User: The target is a HicA family toxin from a type II toxin-antitoxin system of the PVC group.

Target sequence: MVRRQAIFQTSLSRQREQKRPSTKGRQVLAALLRIGWTIKRQVGSHQLLEKAGWSDFVFAFHDREEIGPKMLSRIAKKTGLRPEDL

Starting minibinder: ESIEERQNRGYMQVLQSAKETLEAYGDPNDEDFKRLIRIIEKALADPDVDALRVLMRVYRILQKVEKKKTGKARDLVKIIQALMEESLRKALQ

The two are predicted to dock like this:
């Protein structure tokens, strides 16, 4: 069985082979919004996200900040984000 | 499960989210954040805890800590306060 971290690591490896940009805060936030999360509150770079049926989730990455596979896996567990959503 | 037990579990979930947020974005050497994490960890480990009472305590500590922080650390404290506010507002009606 493929774990969420392994799935994201595989996707990131393909991106590097194609010389695409790494996953950044702007891209991850946009994906979260597309899958139904909304911004409930924002303070500086900290955003409180909400979605019905899920616990609130704090997202605090700058738009250009690189987000690695370990952190993406943690985000996935808390939000339902999948590699294909990016 | 009673209404009170369901409400307590909800407060525990908010406390868990606050702890995770501190761990994800907070300076691990910040003594105020370490104190808050320890308070929450103790509450999460106690099956008989009054989670609302702990939530109110953590919120009060966060208000004091906010006055001491600047920049990103203050923003983090404010967003954690926001994370708790809906639950506290409903509980105090």
């Amino acid at each position: 069985m493929v774990r969420r971290q392994a799935i994201f690591q595989t996707s990131l490896s393909r991106q590097r082979e194609q010389k695409r940009p790494s996953t950044k805060g702007r891209q991850v936030l946009a994906a979260l919004l597309r899958i139904g999360w909304t911004i409930k509150r924002q303070v500086g770079s900290h955003q409180l996200l909400e979605k019905a049926g899920w616990s609130d989730f704090v997202f605090a990455f700058h738009d250009r900040e690189e987000i690695g596979p370990k952190m993406l896996s943690r985000i996935a567990k808390k939000t339902g984000l999948r590699p294909e959503d990016l | 499960e009673s209404i009170e037990e369901r409400q307590n579990r909800g407060y525990m979930q908010v406390l868990q989210s606050a702890k995770e947020t501190l761990e994800a974005y907070g300076d691990p050497n910040d003594e105020d954040f370490k104190r808050l994490i320890r308070i929450i960890e103790k509450a999460l480990a106690d099956p008989d805890v009054d989670a609302l009472r702990v939530l109110m305590r953590v919120y009060r500590i966060l208000q004091k800590v906010e006055k001491k922080k600047t920049g990103k650390a203050r923003d983090l404290v404010k967003i954690i306060q926001a994370l708790m506010e809906e639950s506290l507002r409903k509980a105090l009606q």

Where is the site?

Model: It covers the target's strands and loops around Lys40–Glu50 and Ser55–Phe61, plus a neighbouring helix. Binder helix 1 places Tyr25 against target Val58, Ala60 and Phe61, while helix 4 lays Ile79 across the strands. All structures and binding outcomes here are computed, not measured.

User: Each step changes the parent, the best design so far. What is the expected effect of Tyr25→Arg/Asp75→Glu in the binder?

Model: Binding is expected to fall sharply. The parent's Tyr25 hydrogen-bonds to the backbone of target Val58 and Ala60, and Asp75 rests on target Val43. The variant has no reliable pose, so neither replacement can be singled out.

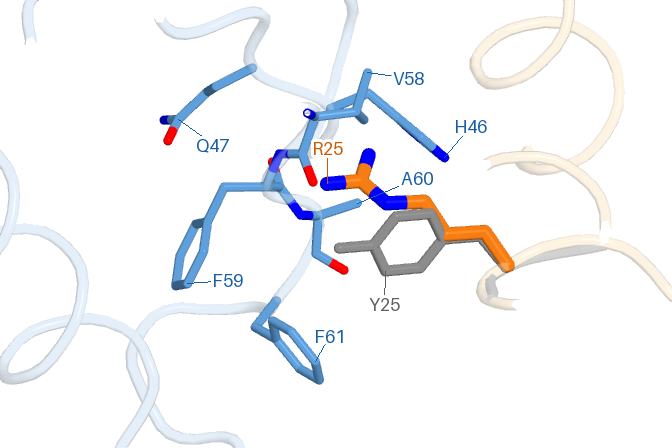
Tyr25→Arg overlaid near target Val58, Ala60 and Phe61, with the old side chain gray, the new orange and target residues blue. Here and below, any dashes link polar atoms that lie close in one sampled model; the text counts only contacts that most of the models share.

User: Is Tyr25→Phe/Lys78→Glu predicted to be the better binder?

Model: No, predicted far worse. Phe25 still touches target Ala60 and Phe61 but, lacking a hydroxyl, loses both backbone hydrogen bonds. Binder position 78 keeps touching target Val43. The hydroxyl probably matters, though the charge reversal could contribute.

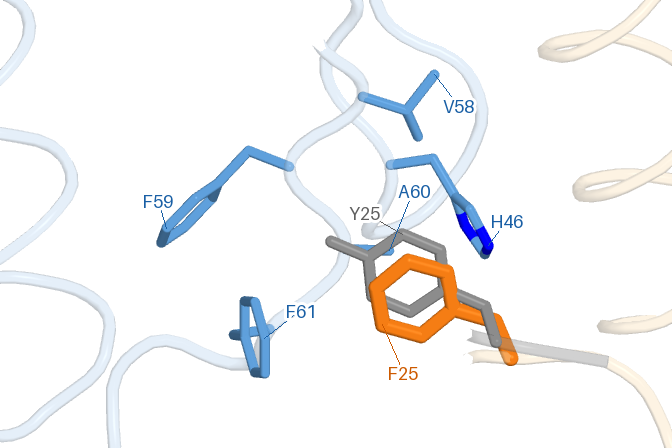
Tyr25→Phe near target Val58, Ala60 and Phe61.

User: Would Leu83→Arg/Glu85→Gln bind less well than the parent?

Model: Yes, far less well in the prediction, with no dependable pose. Leu83 packs against target Leu48, a poor partner for a charged group, and neutral glutamine cannot keep Glu85's salt bridge to target Arg41. Either could be responsible.

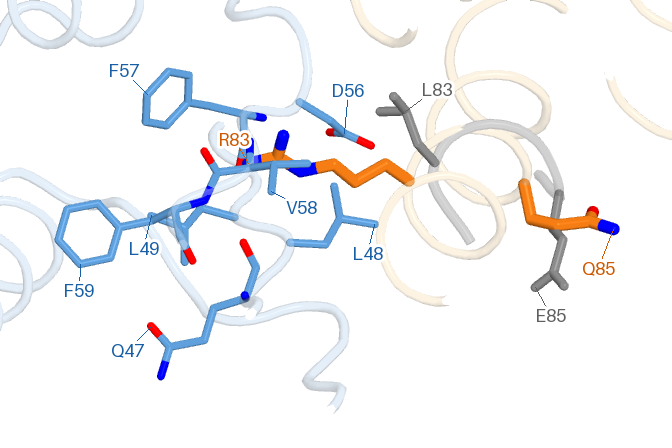
Leu83→Arg/Glu85→Gln overlaid near target Leu48, Asp56 and Val58.

User: What should Tyr25→Glu/Lys72→Ile do to binding?

Model: It is expected to weaken it greatly. The binder docks differently: Glu25 meets target Val43, and position 72 moves from grazing target His46 and His62 to touching Arg41. Losing the aromatic anchor is a plausible cause.

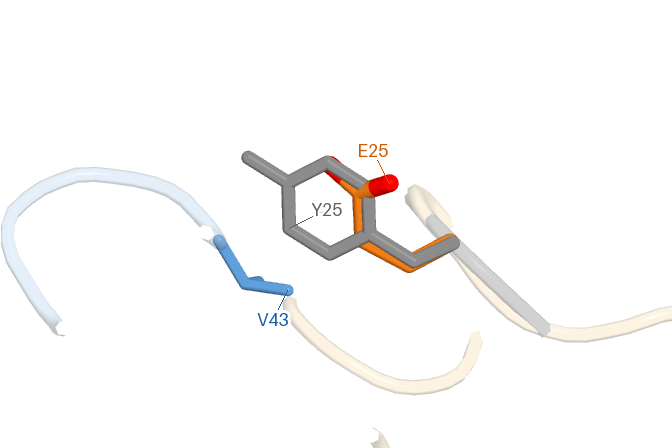
Tyr25→Glu overlaid near target Val43.

User: Is Glu86→Asn predicted to bind better?

Model: Yes, predicted better, and it becomes the parent. Glu86's salt bridge to target Lys40 gives way to Asn86 packing there and hydrogen-bonding to target Glu50 and Asp56. A neutral amide probably suits these acids better than another negative charge. Binder Ser87 also gains a hydrogen bond to Asp56 and Lys90 a salt bridge to Glu50, although binder Arg89 now approaches the like-charged Lys40.

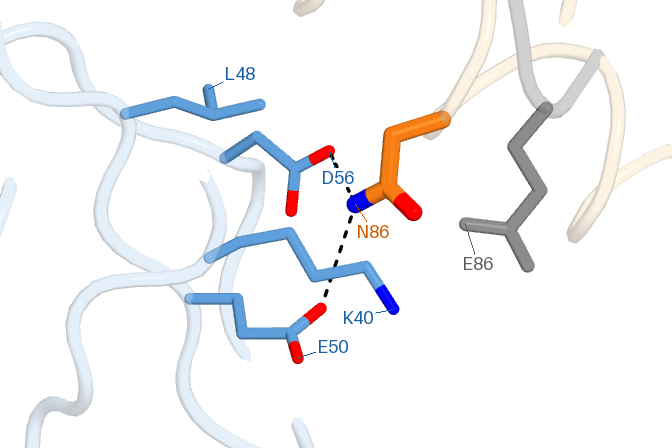
Glu86→Asn near target Lys40, Glu50 and Asp56.

User: Would Leu76→Ala/Ile79→Val bind less well?

Model: Yes, much less well by prediction, and no pose is trustworthy. The parent's Leu76 covers target His46, while Ile79 reaches across target Arg41, Val43, His46, Leu48 and Val58. Shrinking both presumably leaves this central surface underfilled.

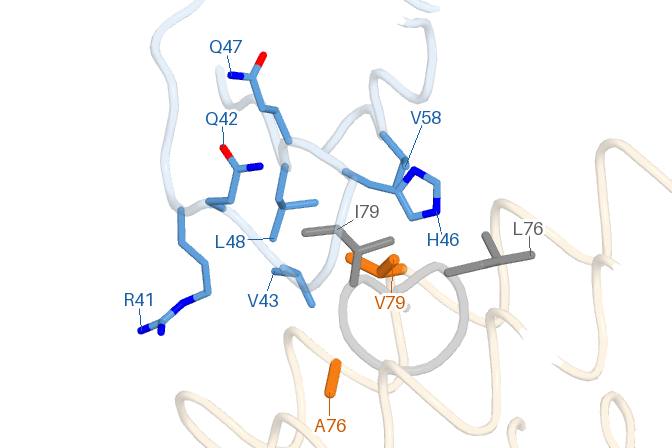
Leu76→Ala/Ile79→Val near target Val43, His46, Leu48 and Val58.

User: What effect is expected from Met12→Arg?

Model: It is expected to diminish binding. Neither side chain touches the target steadily, yet binder Asn86 loses its bond to target Glu50, Ser87 its bond to Asp56, and Asp75 its contact with His46. The effect appears indirect, with no evident cause.

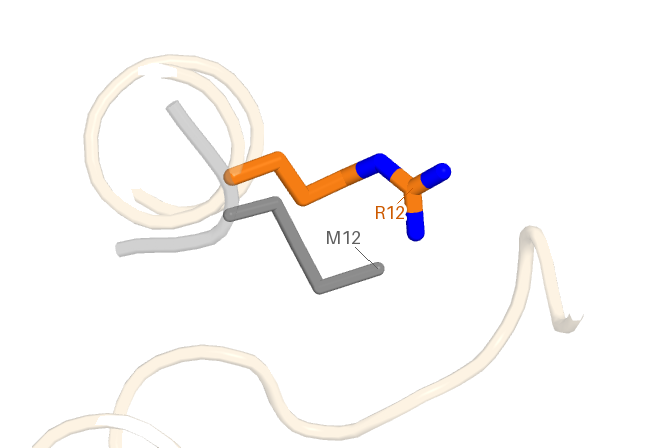
Met12→Arg, with no target residue close enough to draw.

User: Is Lys78→Met/Leu83→Met predicted to be the better binder?

Model: No, predicted worse. The methionines keep the old contacts with target Val43 and Leu48, respectively, but binder Asn86 loses target Lys40, Glu50 and Asp56. Altered packing at 83, one turn away, may displace it, though the pair prevents a firm attribution.

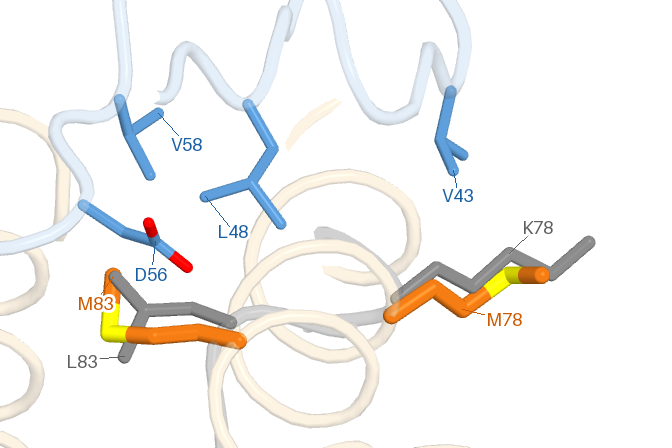
Lys78→Met/Leu83→Met near target Val43, Leu48 and Asp56.

User: Would Lys72→Asp/Leu88→Thr bind less well?

Model: No, it is predicted to bind better, and both replacements carry forward. Lys72 grazes target His46, Asp72 grazes Ser45 and His46, and position 88 has no lasting contact either way. Binder Ser87 adds a backbone hydrogen bond to target Asp56. These small changes do not reveal which replacement helps.

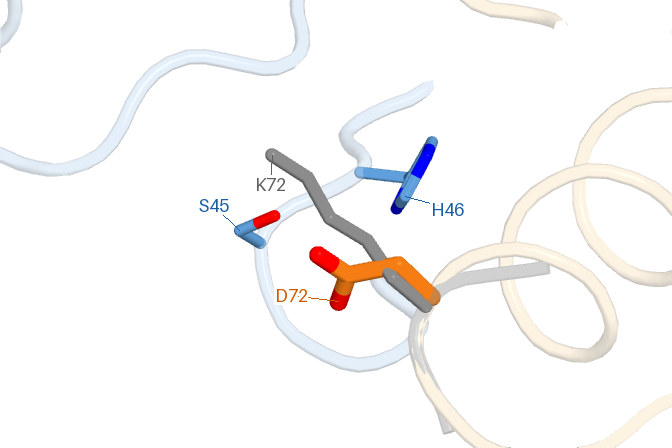
Lys72→Asp near target Ser45 and His46.

User: How is Leu83→Phe expected to affect binding?

Model: It is expected to diminish it greatly. Leu83 sits against target Leu48 and Asp56, whereas Phe83 ends up on His46. Binder Tyr25 loses its bond to target Ala60, Ala24 leaves target Arg74, and Ala82 leaves target Arg41. The ring seems to fit leucine's space poorly.

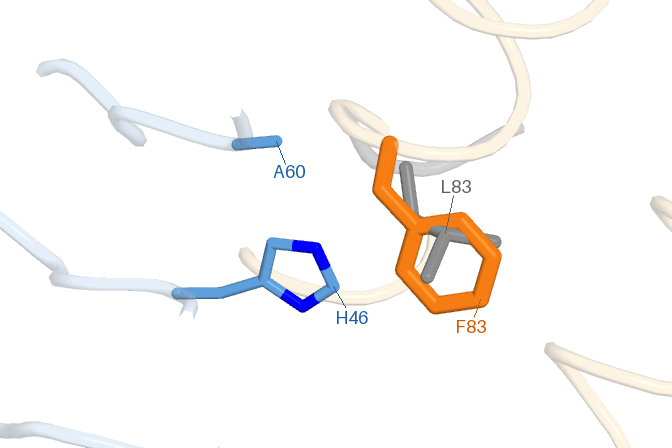
Leu83→Phe overlaid near target His46 and Ala60.

User: Is Ser17→Ala/Asn86→Leu predicted to bind better?

Model: No, predicted much worse. Ser17's faint contact with target Ser55 and Asp56 disappears, and Leu86 keeps none of asparagine's contacts. The binder shifts, breaking Tyr25's bond to target Ala60. Leucine's inability to hydrogen-bond with target Glu50 and Asp56 is the likelier cause.

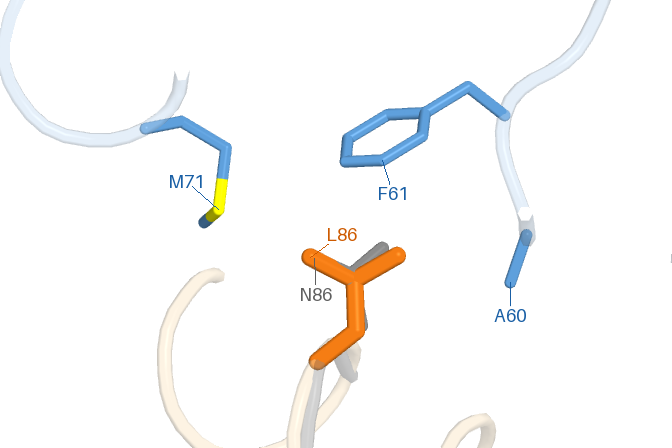
Asn86→Leu overlaid, with target Ala60, Phe61 and Met71.

User: Would Glu20→Leu/Ser87→Thr bind less well?

Model: Yes, it is modelled as far weaker, without a credible pose. Leucine cannot form Glu20's salt bridge with the target's Lys78, and threonine's extra methyl might disturb Ser87's hydrogen bonds to target Asp56. Their effects cannot be separated.

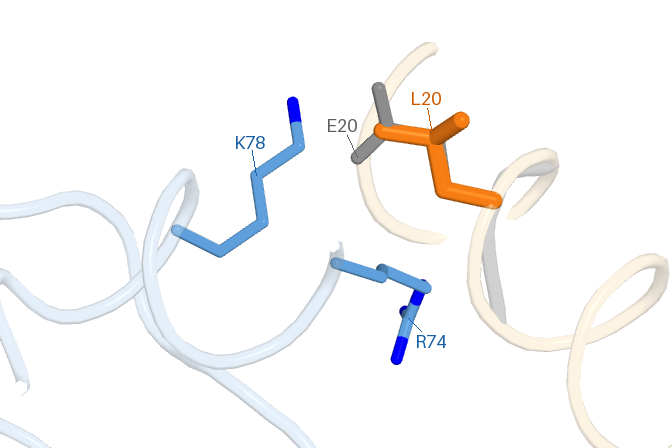
Glu20→Leu overlaid near target Arg74 and Lys78.

User: What is the expected effect of Met12→Arg/Ala24→Val?

Model: Essentially none is expected, so the parent stays. Position 12 remains out of steady contact, while Val24 keeps alanine's contact with target Arg74 and adds Met71. That may offset Arg12, although its earlier penalty arose in a different parent.

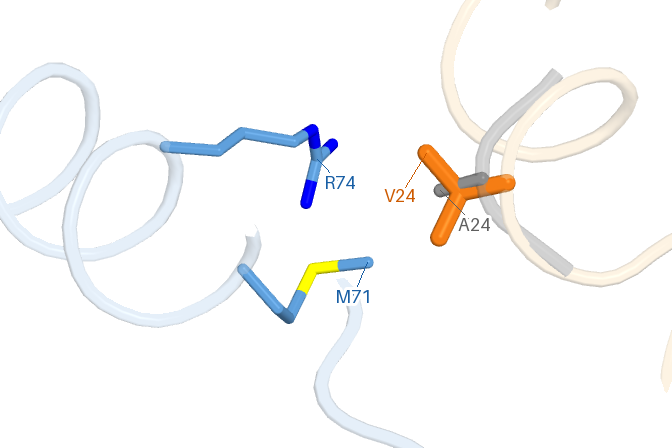
Ala24→Val near target Met71 and Arg74.

User: Is Asp75→Glu/Ala82→Lys predicted to be the better binder?

Model: No, predicted far worse, with no reliable placement. Asp75 lies against target Val43 and His46, and Ala82 against target Arg41. Longer side chains could crowd both spots, and Lys82 might be repelled by the arginine.

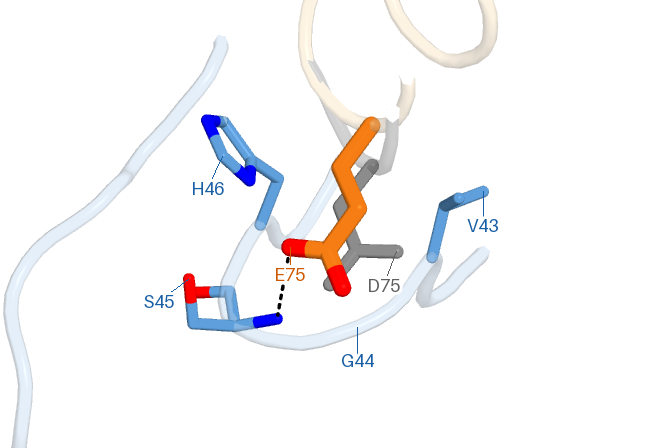
Asp75→Glu near target Val43 and His46.

User: Would Ile79→Phe/Asn86→His bind less well?

Model: Yes, far less well according to the prediction, which yields no convincing pose. Rings replace both the isoleucine nestled among target Val43, Leu48 and Val58 and the amide bonded to target Glu50 and Asp56. Either may be too bulky.

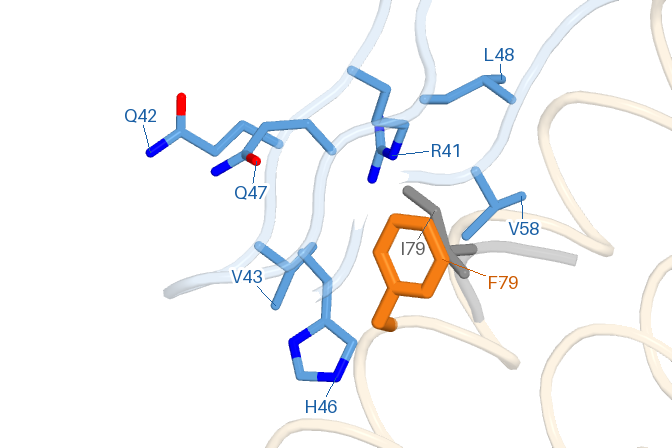
Ile79→Phe near target Val43, His46, Leu48 and Val58.

User: What should Lys78→Ala do to binding?

Model: It is expected to change little, and the parent is retained. Alanine touches target Val43 just as lysine does, suggesting the long chain and charge are dispensable. This also points toward Met83 as the trouble in the methionine pair.

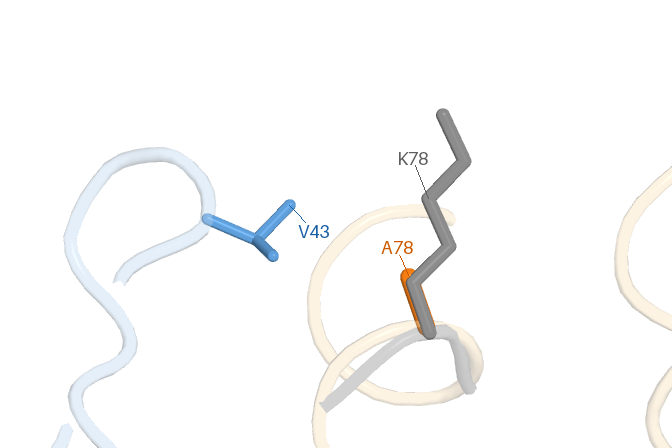
Binder Lys78→Ala near target Val43.

User: Is Ala24→Val/Arg35→Tyr predicted to bind better?

Model: No, predicted comparable, so neither is kept. Val24 trades target Arg74 for Met71, apparently an even exchange, and position 35 in binder helix 2 makes no steady target contact with either side chain.

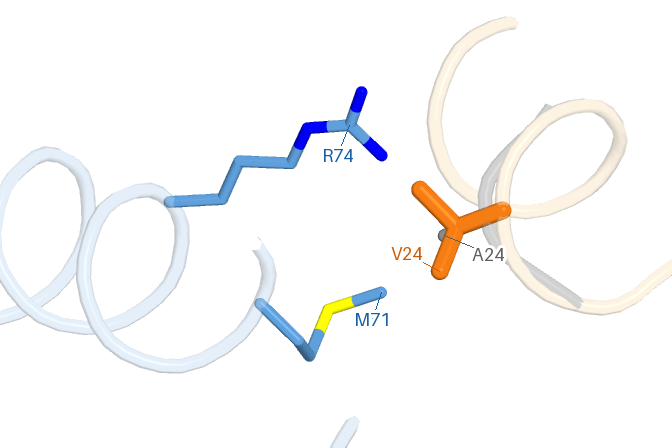
Ala24→Val beside target Met71 and Arg74.

User: Which design is best overall?

Model: The one carrying Lys72→Asp/Glu86→Asn/Leu88→Thr. It is predicted to bind far better than the start, with a confidently modelled interface.

Final sequence: ESIEERQNRGYMQVLQSAKETLEAYGDPNDEDFKRLIRIIEKALADPDVDALRVLMRVYRILQKVEKKKTGDARDLVKIIQALMENSTRKALQ

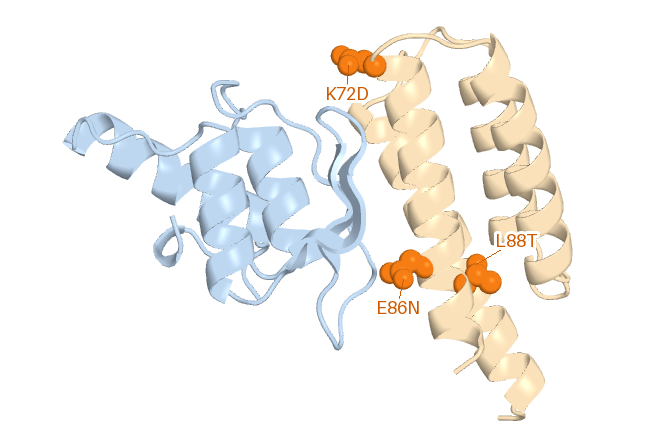
The final complex, with the target pale blue, the binder pale orange and side chains that differ from the start as orange spheres.

User: What does this target want from a binder?

Model: The predictions favor a closely fitted nonpolar centre: binder Leu76 on target His46, Ile79 across the strands and Leu83 on target Leu48, flanked by compact Asp75 and Ala82. On helix 1, they favor Tyr25, whose ring packs while its hydroxyl can bond to the target backbone, and acidic Glu20 facing target Lys78. Much of this rests on paired replacements.

The clearest single gain is a small neutral amide at binder 86, which joins Ser87 and Lys90 in engaging target Glu50 and Asp56. Asp72 and Thr88 are favored as a pair, while position 24 tolerates valine and 78 alanine.

The predictions argue against phenylalanine at 83 and glutamate at 86. Less certainly, they disfavor replacing Tyr25, resizing Ile79, adding charge at 82 or 83, and putting leucine or histidine at 86.